Client: The target is a TNase-like domain-containing protein from Pseudomonadota: MRKILATLLLFLASWCQAEIIHGVVIAVVDGDTITVLDAAHVQHRIRLAGIDAPEKRQAYGQRSKQSLSELVFNHAVEVHTYKRDRYGREIGKVLHNGQDVNLEQIRRGMAWFYRQYERELTKEDRMLYDASEASARLDRVGLWRDELPAPPWEFRHLKQ

The starting design is a 94-residue minibinder: MKKIFKRIKKAFEIIKDLAKRYKDDPQPAQVIFEIFAKRLKTFLKKAAKSGGGSKNEKKVVKTFKKYLRKYFPDNPELLKELLKFVEKEEKKLK

Predicted complex (target, then binder):
């Protein structure tokens, strides 16, 4: 009884906005989307929370995909999910060896902090992602080497 | 040097926006300071490479002090710490 209650309390403390998926990254779709295969052989399509990578046809789109592949492809990861979107993707923070992969894409200048969806993040992660993007811009790394890079959300709207 | 000063202005715009968004958070002063310190040192190094003794470095310092007062008038504690750092780096100039 006490051991079961302690286990349930630990899970209850973690239930708020997160579910943890453990698996191996079997595909990198683009710079912010991966497929994770778990031990039950279920495939989970993951969108990296709080970031927006350049589109496939946008400048740095392939570099962003390659960067994410270098970070996680064929590696075991933890995905701390926040919700599922209407397309069935799990929206979450991807950890590899305890390192935040979402944040690393920002640090490398391979993705933007996605302010429109900042509420997907903890308060601490919002500031960390935002400040890390500011640092990447100021250091002119990755996509920030371009003088006037278009955000992916604006690039998508140019077709409207 | 015109390119350097354009980049200084852009850096202050980015840093100001970041500081404004997180003004109520307990940690933003440290993060803002670290970003700012790296920027000052980077621009001083670039200005030193342009020649003319310390003339261009002094222009960078003057510009940083001007923009600090312009961009952070409502945050006197942060402004004080950033100005103190600029003055520390200024004293290293020849």
């Amino acid at each position: 009884m006490r051991k079961i209650l302690a286990t349930l309390l630990l899970f209850l403390a973690s239930w708020c906005q997160a579910e943890i998926i453990h698996g191996v990254v079997i595909a990198v779709v683009d710079g912010d989307t991966i497929t994770v295969l778990d031990a039950a052989h279920v495939q989970h399509r993951i969108r990296l929370a709080g970031i927006d990578a350049p589109e496939k046809r946008q400048a740095y789109g392939q570099r962003s995909k390659q960067s994410l592949s270098e970070l996680v492809f064929n590696h075991a990861v933890e995905v701390h999910t926040y919700k599922r979107d209407r397309y069935g993707r799990e929206i979450g923070k991807v950890l590899h060896n305890g390192q935040d992969v979402n944040l690393e894409q920002i640090r490398r200048g391979m993705a933007w902090f996605y302010r429109q969806y900042e509420r997907e993040l903890t308060k601490e992660d919002r500031m960390l992602y935002d400040a890390s993007e500011a640092s990447a811009r100021l250091d002119r790394v990755g996509l920030w080497r371009d003088e006037l890079p278009a955000p992916p959300w604006e690039f998508r709207h140019l077709k409207q | 040097m015109k390119k350097i000063f354009k980049r200084i202005k852009k850096a202050f715009e980015i840093i100001k926006d970041l500081a404004k968004r997180y003004k109520d958070d307990p940690q933003p002063a440290q993060v803002i300071f670290e970003i700012f310190a790296k920027r000052l040192k980077t621009f001083l190094k670039k200005a030193a490479k342009s020649g003319g003794g310390s003339k261009n470095e002094k222009k960078v310092v003057k510009t940083f002090k001007k923009y600090l007062r312009k961009y952070f008038p409502d945050n006197p504690e942060l402004l004080k710490e950033l100005l103190k750092f600029v003055e520390k780096e200024e004293k290293k100039l020849k």

How does it sit?

Consultant: Structures and binding effects here all come from a model, with no assay behind them. Two binder helices lie against a helical stretch of the target, whose residues are all those I number above 100. On the first helix, I14 meets A134 and L138, L18 meets D130 and A131, and R21 and Y22 engage D130. On the second, V31 rests on M127, while K38 and R39 form salt bridges with D139.

Client: What does the mutation R39->Y do?

Consultant: It is predicted to diminish binding. Arginine bridges to the target's D139 and hydrogen-bonds to the backbone of L138. Tyrosine lies against S135 and L138 but makes neither polar link, which may explain the loss.

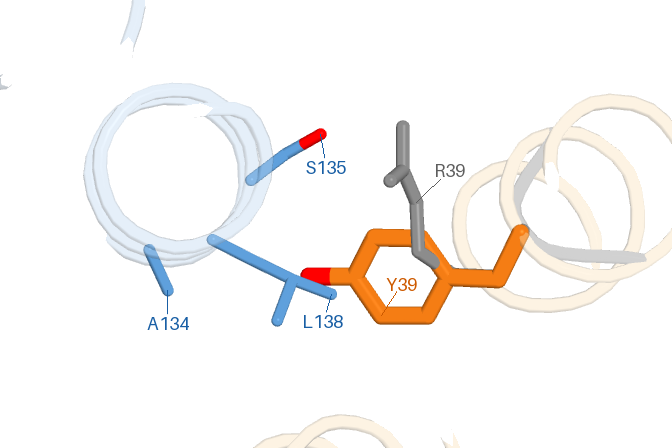
R39->Y near target A134, S135 and L138, with the old binder overlaid on the new pose (old side chain gray, new orange, target blue). The close-ups each come from a single predicted structure, whose polar contacts are dashed; the discussion ignores those that don't recur across predictions.

Client: And V31->I?

Consultant: The predicted effect is positive, so this becomes the parent sequence. Valine sits against the target's M127; the larger isoleucine only grazes M127 and A131, while binder D25 gains contact with M127. These contacts don't clearly explain the gain.

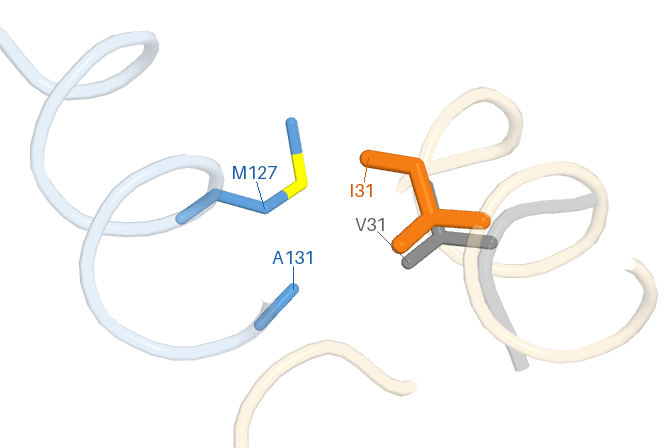
V31->I beside target M127 and A131.

Client: What about I14->F with Y22->E?

Consultant: The pair is predicted to be severely damaging. The model cannot place this variant reliably, so its contacts are unknown. Phenylalanine might crowd the target's A134 and L138, or glutamate might repel D130; this trial cannot separate them.

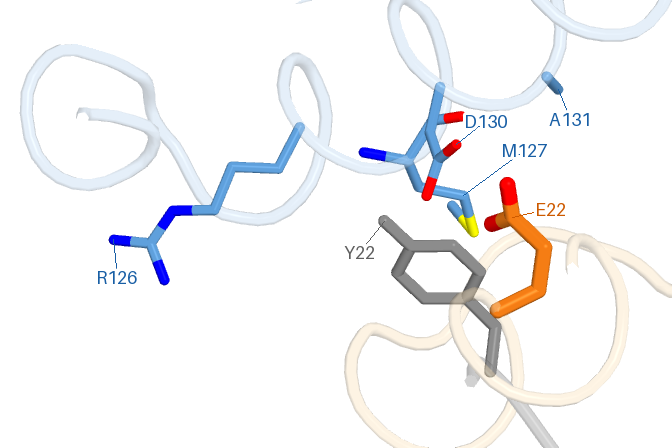
Y22->E, laid onto the earlier design's pose, near target R126, M127, D130 and A131.

Client: Suppose Y22->E comes with K10->N instead?

Consultant: That is predicted to be tolerated, with little change, and the parent sequence stays. Position 10 has no stable target contact either way. Glutamate still lies against M127 and D130, though a like charge replaces tyrosine's hydrogen bond to D130. This points to I14->F as the likelier problem before.

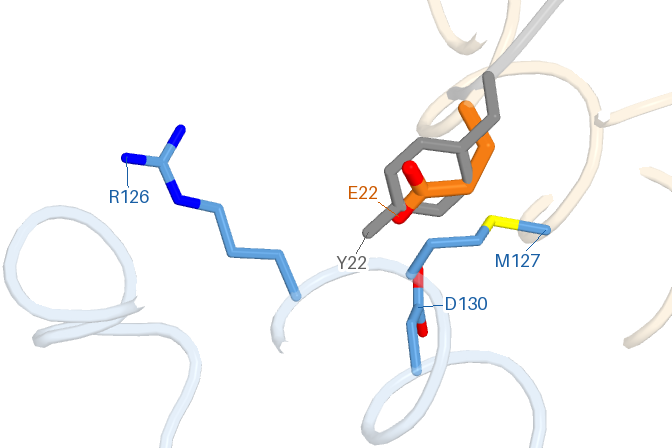
Y22->E next to target R126, M127 and D130.

Client: How do I15->L and L18->V fare?

Consultant: The design is much less likely to bind, by the model. Position 15 loses its light touch on the target's L138, and the shorter valine keeps A131 but no longer reaches D130. Binder R7 and A11 pick up contacts with L138 while R39 loses its backbone bond there, suggesting a shifted fit.

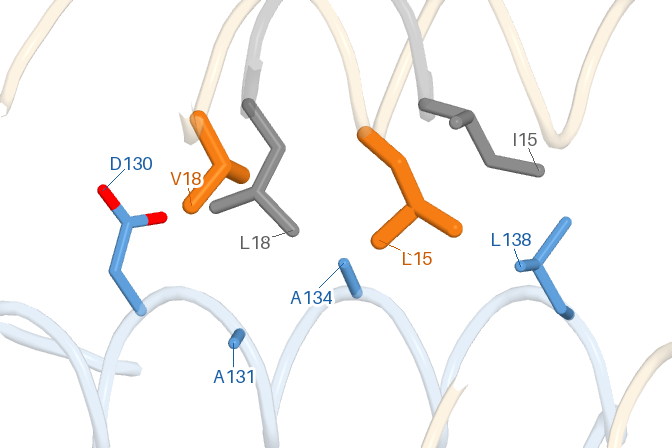
L18->V and I15->L with target D130, A131, A134 and L138.

Client: And R7->Q with L18->M?

Consultant: Their predicted effect is negative. Glutamine removes a like charge near the target's R140, and methionine keeps leucine's contacts with D130 and A131, so neither looks harmful. Binder R39 again loses its bond to the L138 backbone, but the responsible mutation is unclear.

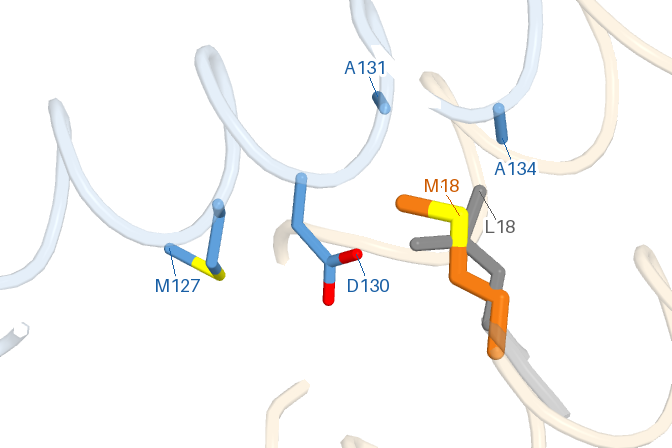
L18->M among target M127, D130, A131 and A134.

Client: What happens with R21->A?

Consultant: It is predicted to be damaging. Arginine sits near the target's like-charged R115 but forms a salt bridge with D130. Alanine loses the bridge and only brushes R115, so the attraction probably outweighs the repulsion.

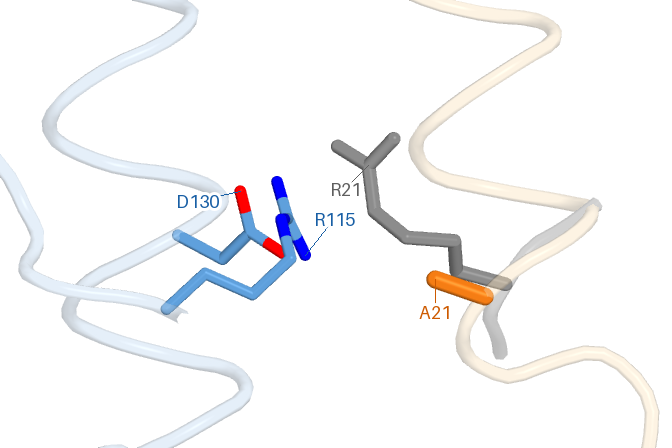
R21->A near target R115 and D130.

Client: And R21->Q?

Consultant: By the model, this is less likely to bind. Glutamine is long and polar but uncharged, and just skims R115 and D130. Length and polarity apparently cannot replace the salt bridge.

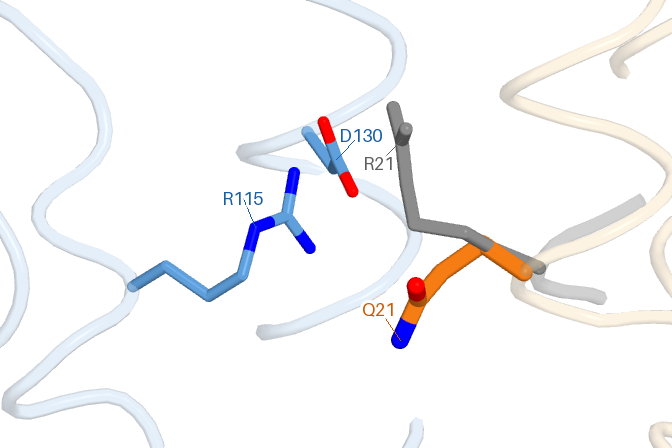
R21->Q near target R115 and D130.

Client: What about R39->K?

Consultant: The model predicts diminished binding. Lysine keeps the salt bridge to the target's D139 and the contact with L138, but loses the backbone hydrogen bond. Positive charge alone seems insufficient here.

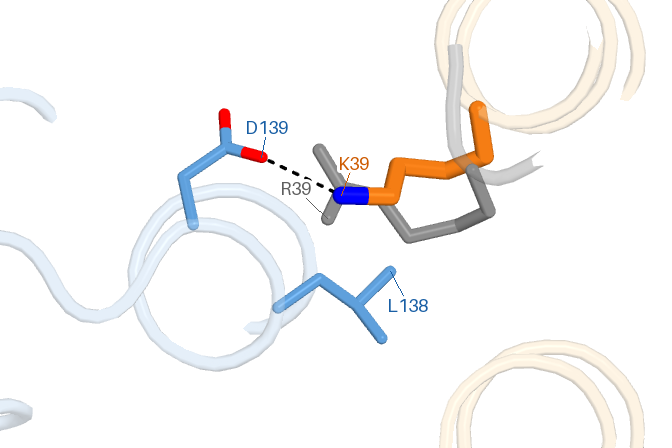
R39->K beside target L138 and D139.

Client: And R21->S?

Consultant: The predicted effect is negative. Little serine makes no lasting target contact. Like alanine and glutamine, it gives up the D130 salt bridge, the likely common cause.

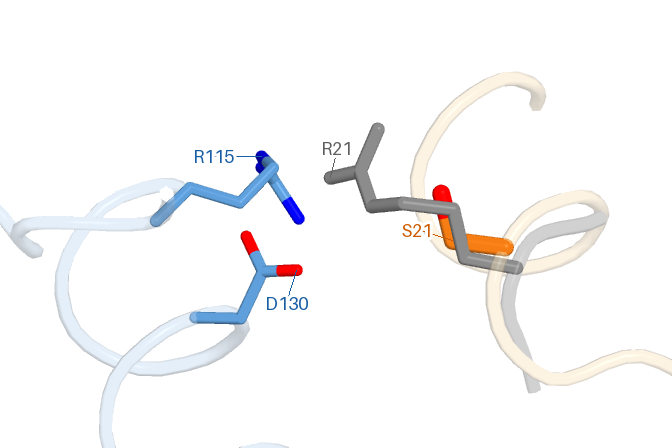
R21->S with target R115 and D130.

Client: How about K10->G and Y22->F?

Consultant: They are predicted to be tolerated, with no clear change, and are not kept. Position 10 stays clear of the target. Phenylalanine covers M127 and D130 without tyrosine's hydroxyl, again suggesting that its hydrogen bond is dispensable.

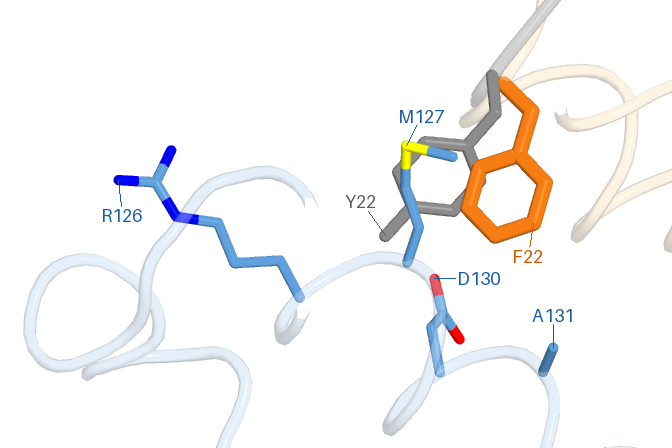
Y22->F alongside target R126, M127, D130 and A131.

Client: What do P28->G and R39->Q do?

Consultant: Together they are predicted to boost binding greatly, and both enter the parent sequence. Glycine has far less contact with the target's M127 than proline. Glutamine stays against L138, gives up the backbone bond, and swaps the D139 salt bridge for a hydrogen bond. So neither of arginine's links is essential in this setting. Removing a rigid proline might let the helix settle differently, but neither mutation can be credited alone.

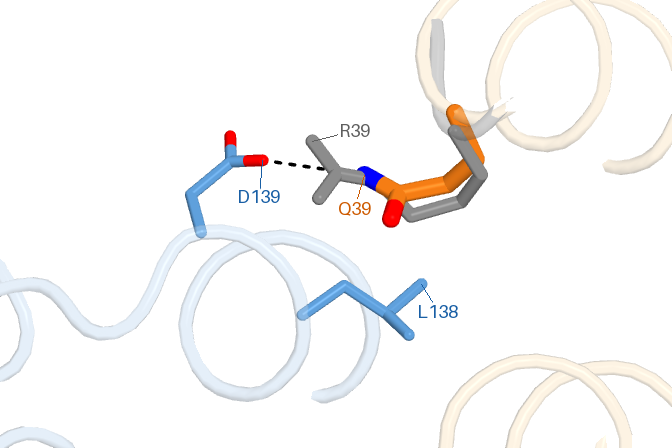
R39->Q beside target L138 and D139.

Client: And A11->L with I15->P?

Consultant: The predicted effect is strongly negative, and no trustworthy bound structure emerges. In the parent sequence, A11 grazes the target's L138 and I15 rests on it. Proline may disrupt the helix, or leucine may crowd that spot.

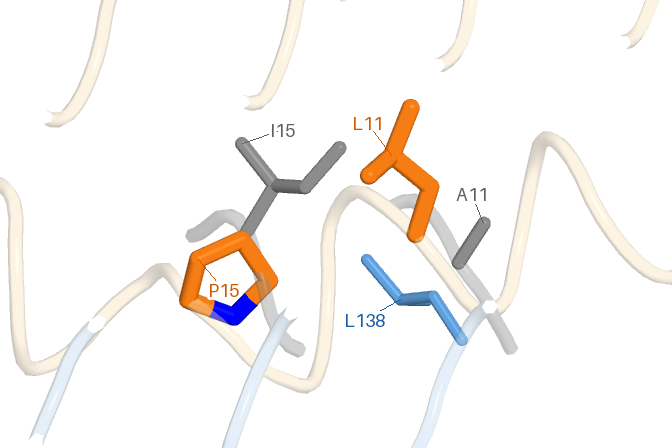
A11->L and I15->P near target L138.

Client: What about Y22->L with K88->R?

Consultant: This is predicted to be advantageous, and both join the parent sequence. Leucine keeps the target's M127 but leaves D130, against which binder R21 now nestles. Position 88 has no stable target contact before or after. A greasy side chain on methionine, leaving room for R21, is a plausible explanation, though Y22->L is never tried alone.

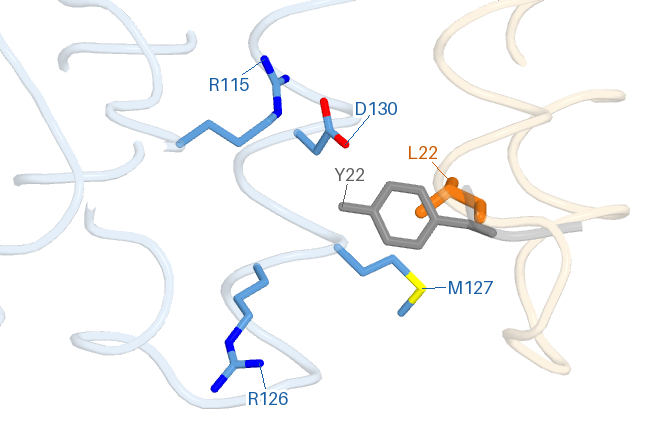
Y22->L with target R115, R126, M127 and D130.

Client: And K10->E with I32->V?

Consultant: Predicted binding is essentially unchanged, so neither is kept. Glutamate forms a salt bridge with the target's R140 but approaches the like-charged E147, and position 32 stays out of contact. Binder R7 also bridges to E147, and I35 touches A131. More contacts need not mean a better design.

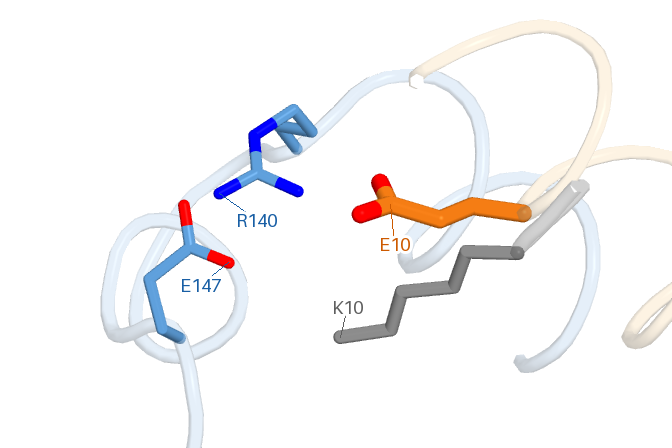
K10->E near target R140 and E147.

Client: Which design comes out best?

Consultant: The one carrying Y22->L, P28->G, V31->I, R39->Q and K88->R. By the model, it is far more likely to bind than the start, and its interface is confidently placed: MKKIFKRIKKAFEIIKDLAKRLKDDPQGAQIIFEIFAKQLKTFLKKAAKSGGGSKNEKKVVKTFKKYLRKYFPDNPELLKELLKFVEREEKKLK

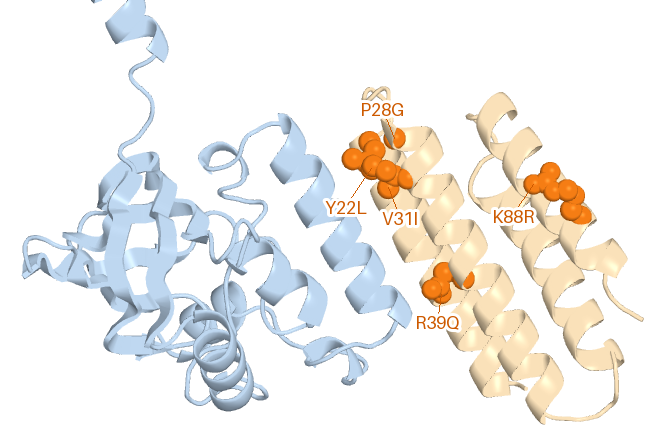
The whole final complex, target pale blue and binder pale orange, with side chains that differ from the start as orange spheres.

Client: So what does this target want from a binder?

Consultant: The predictions favor hydrophobic side chains along its helix: binder I14 and I15 at L138, L18 at A131, and L22 and I31 at M127. They favor arginine at 21 to pair with D130, the best-isolated requirement. At D139, they favor K38's salt bridge and glutamine at 39, the latter judged only together with glycine at 28. Position 10 appears permissive.

They argue against neutral replacements for R21, and against tyrosine or lysine at 39. Less certainly, since these mutations come in pairs, they disfavor a bulky ring at 14, proline at 15 and replacing L18.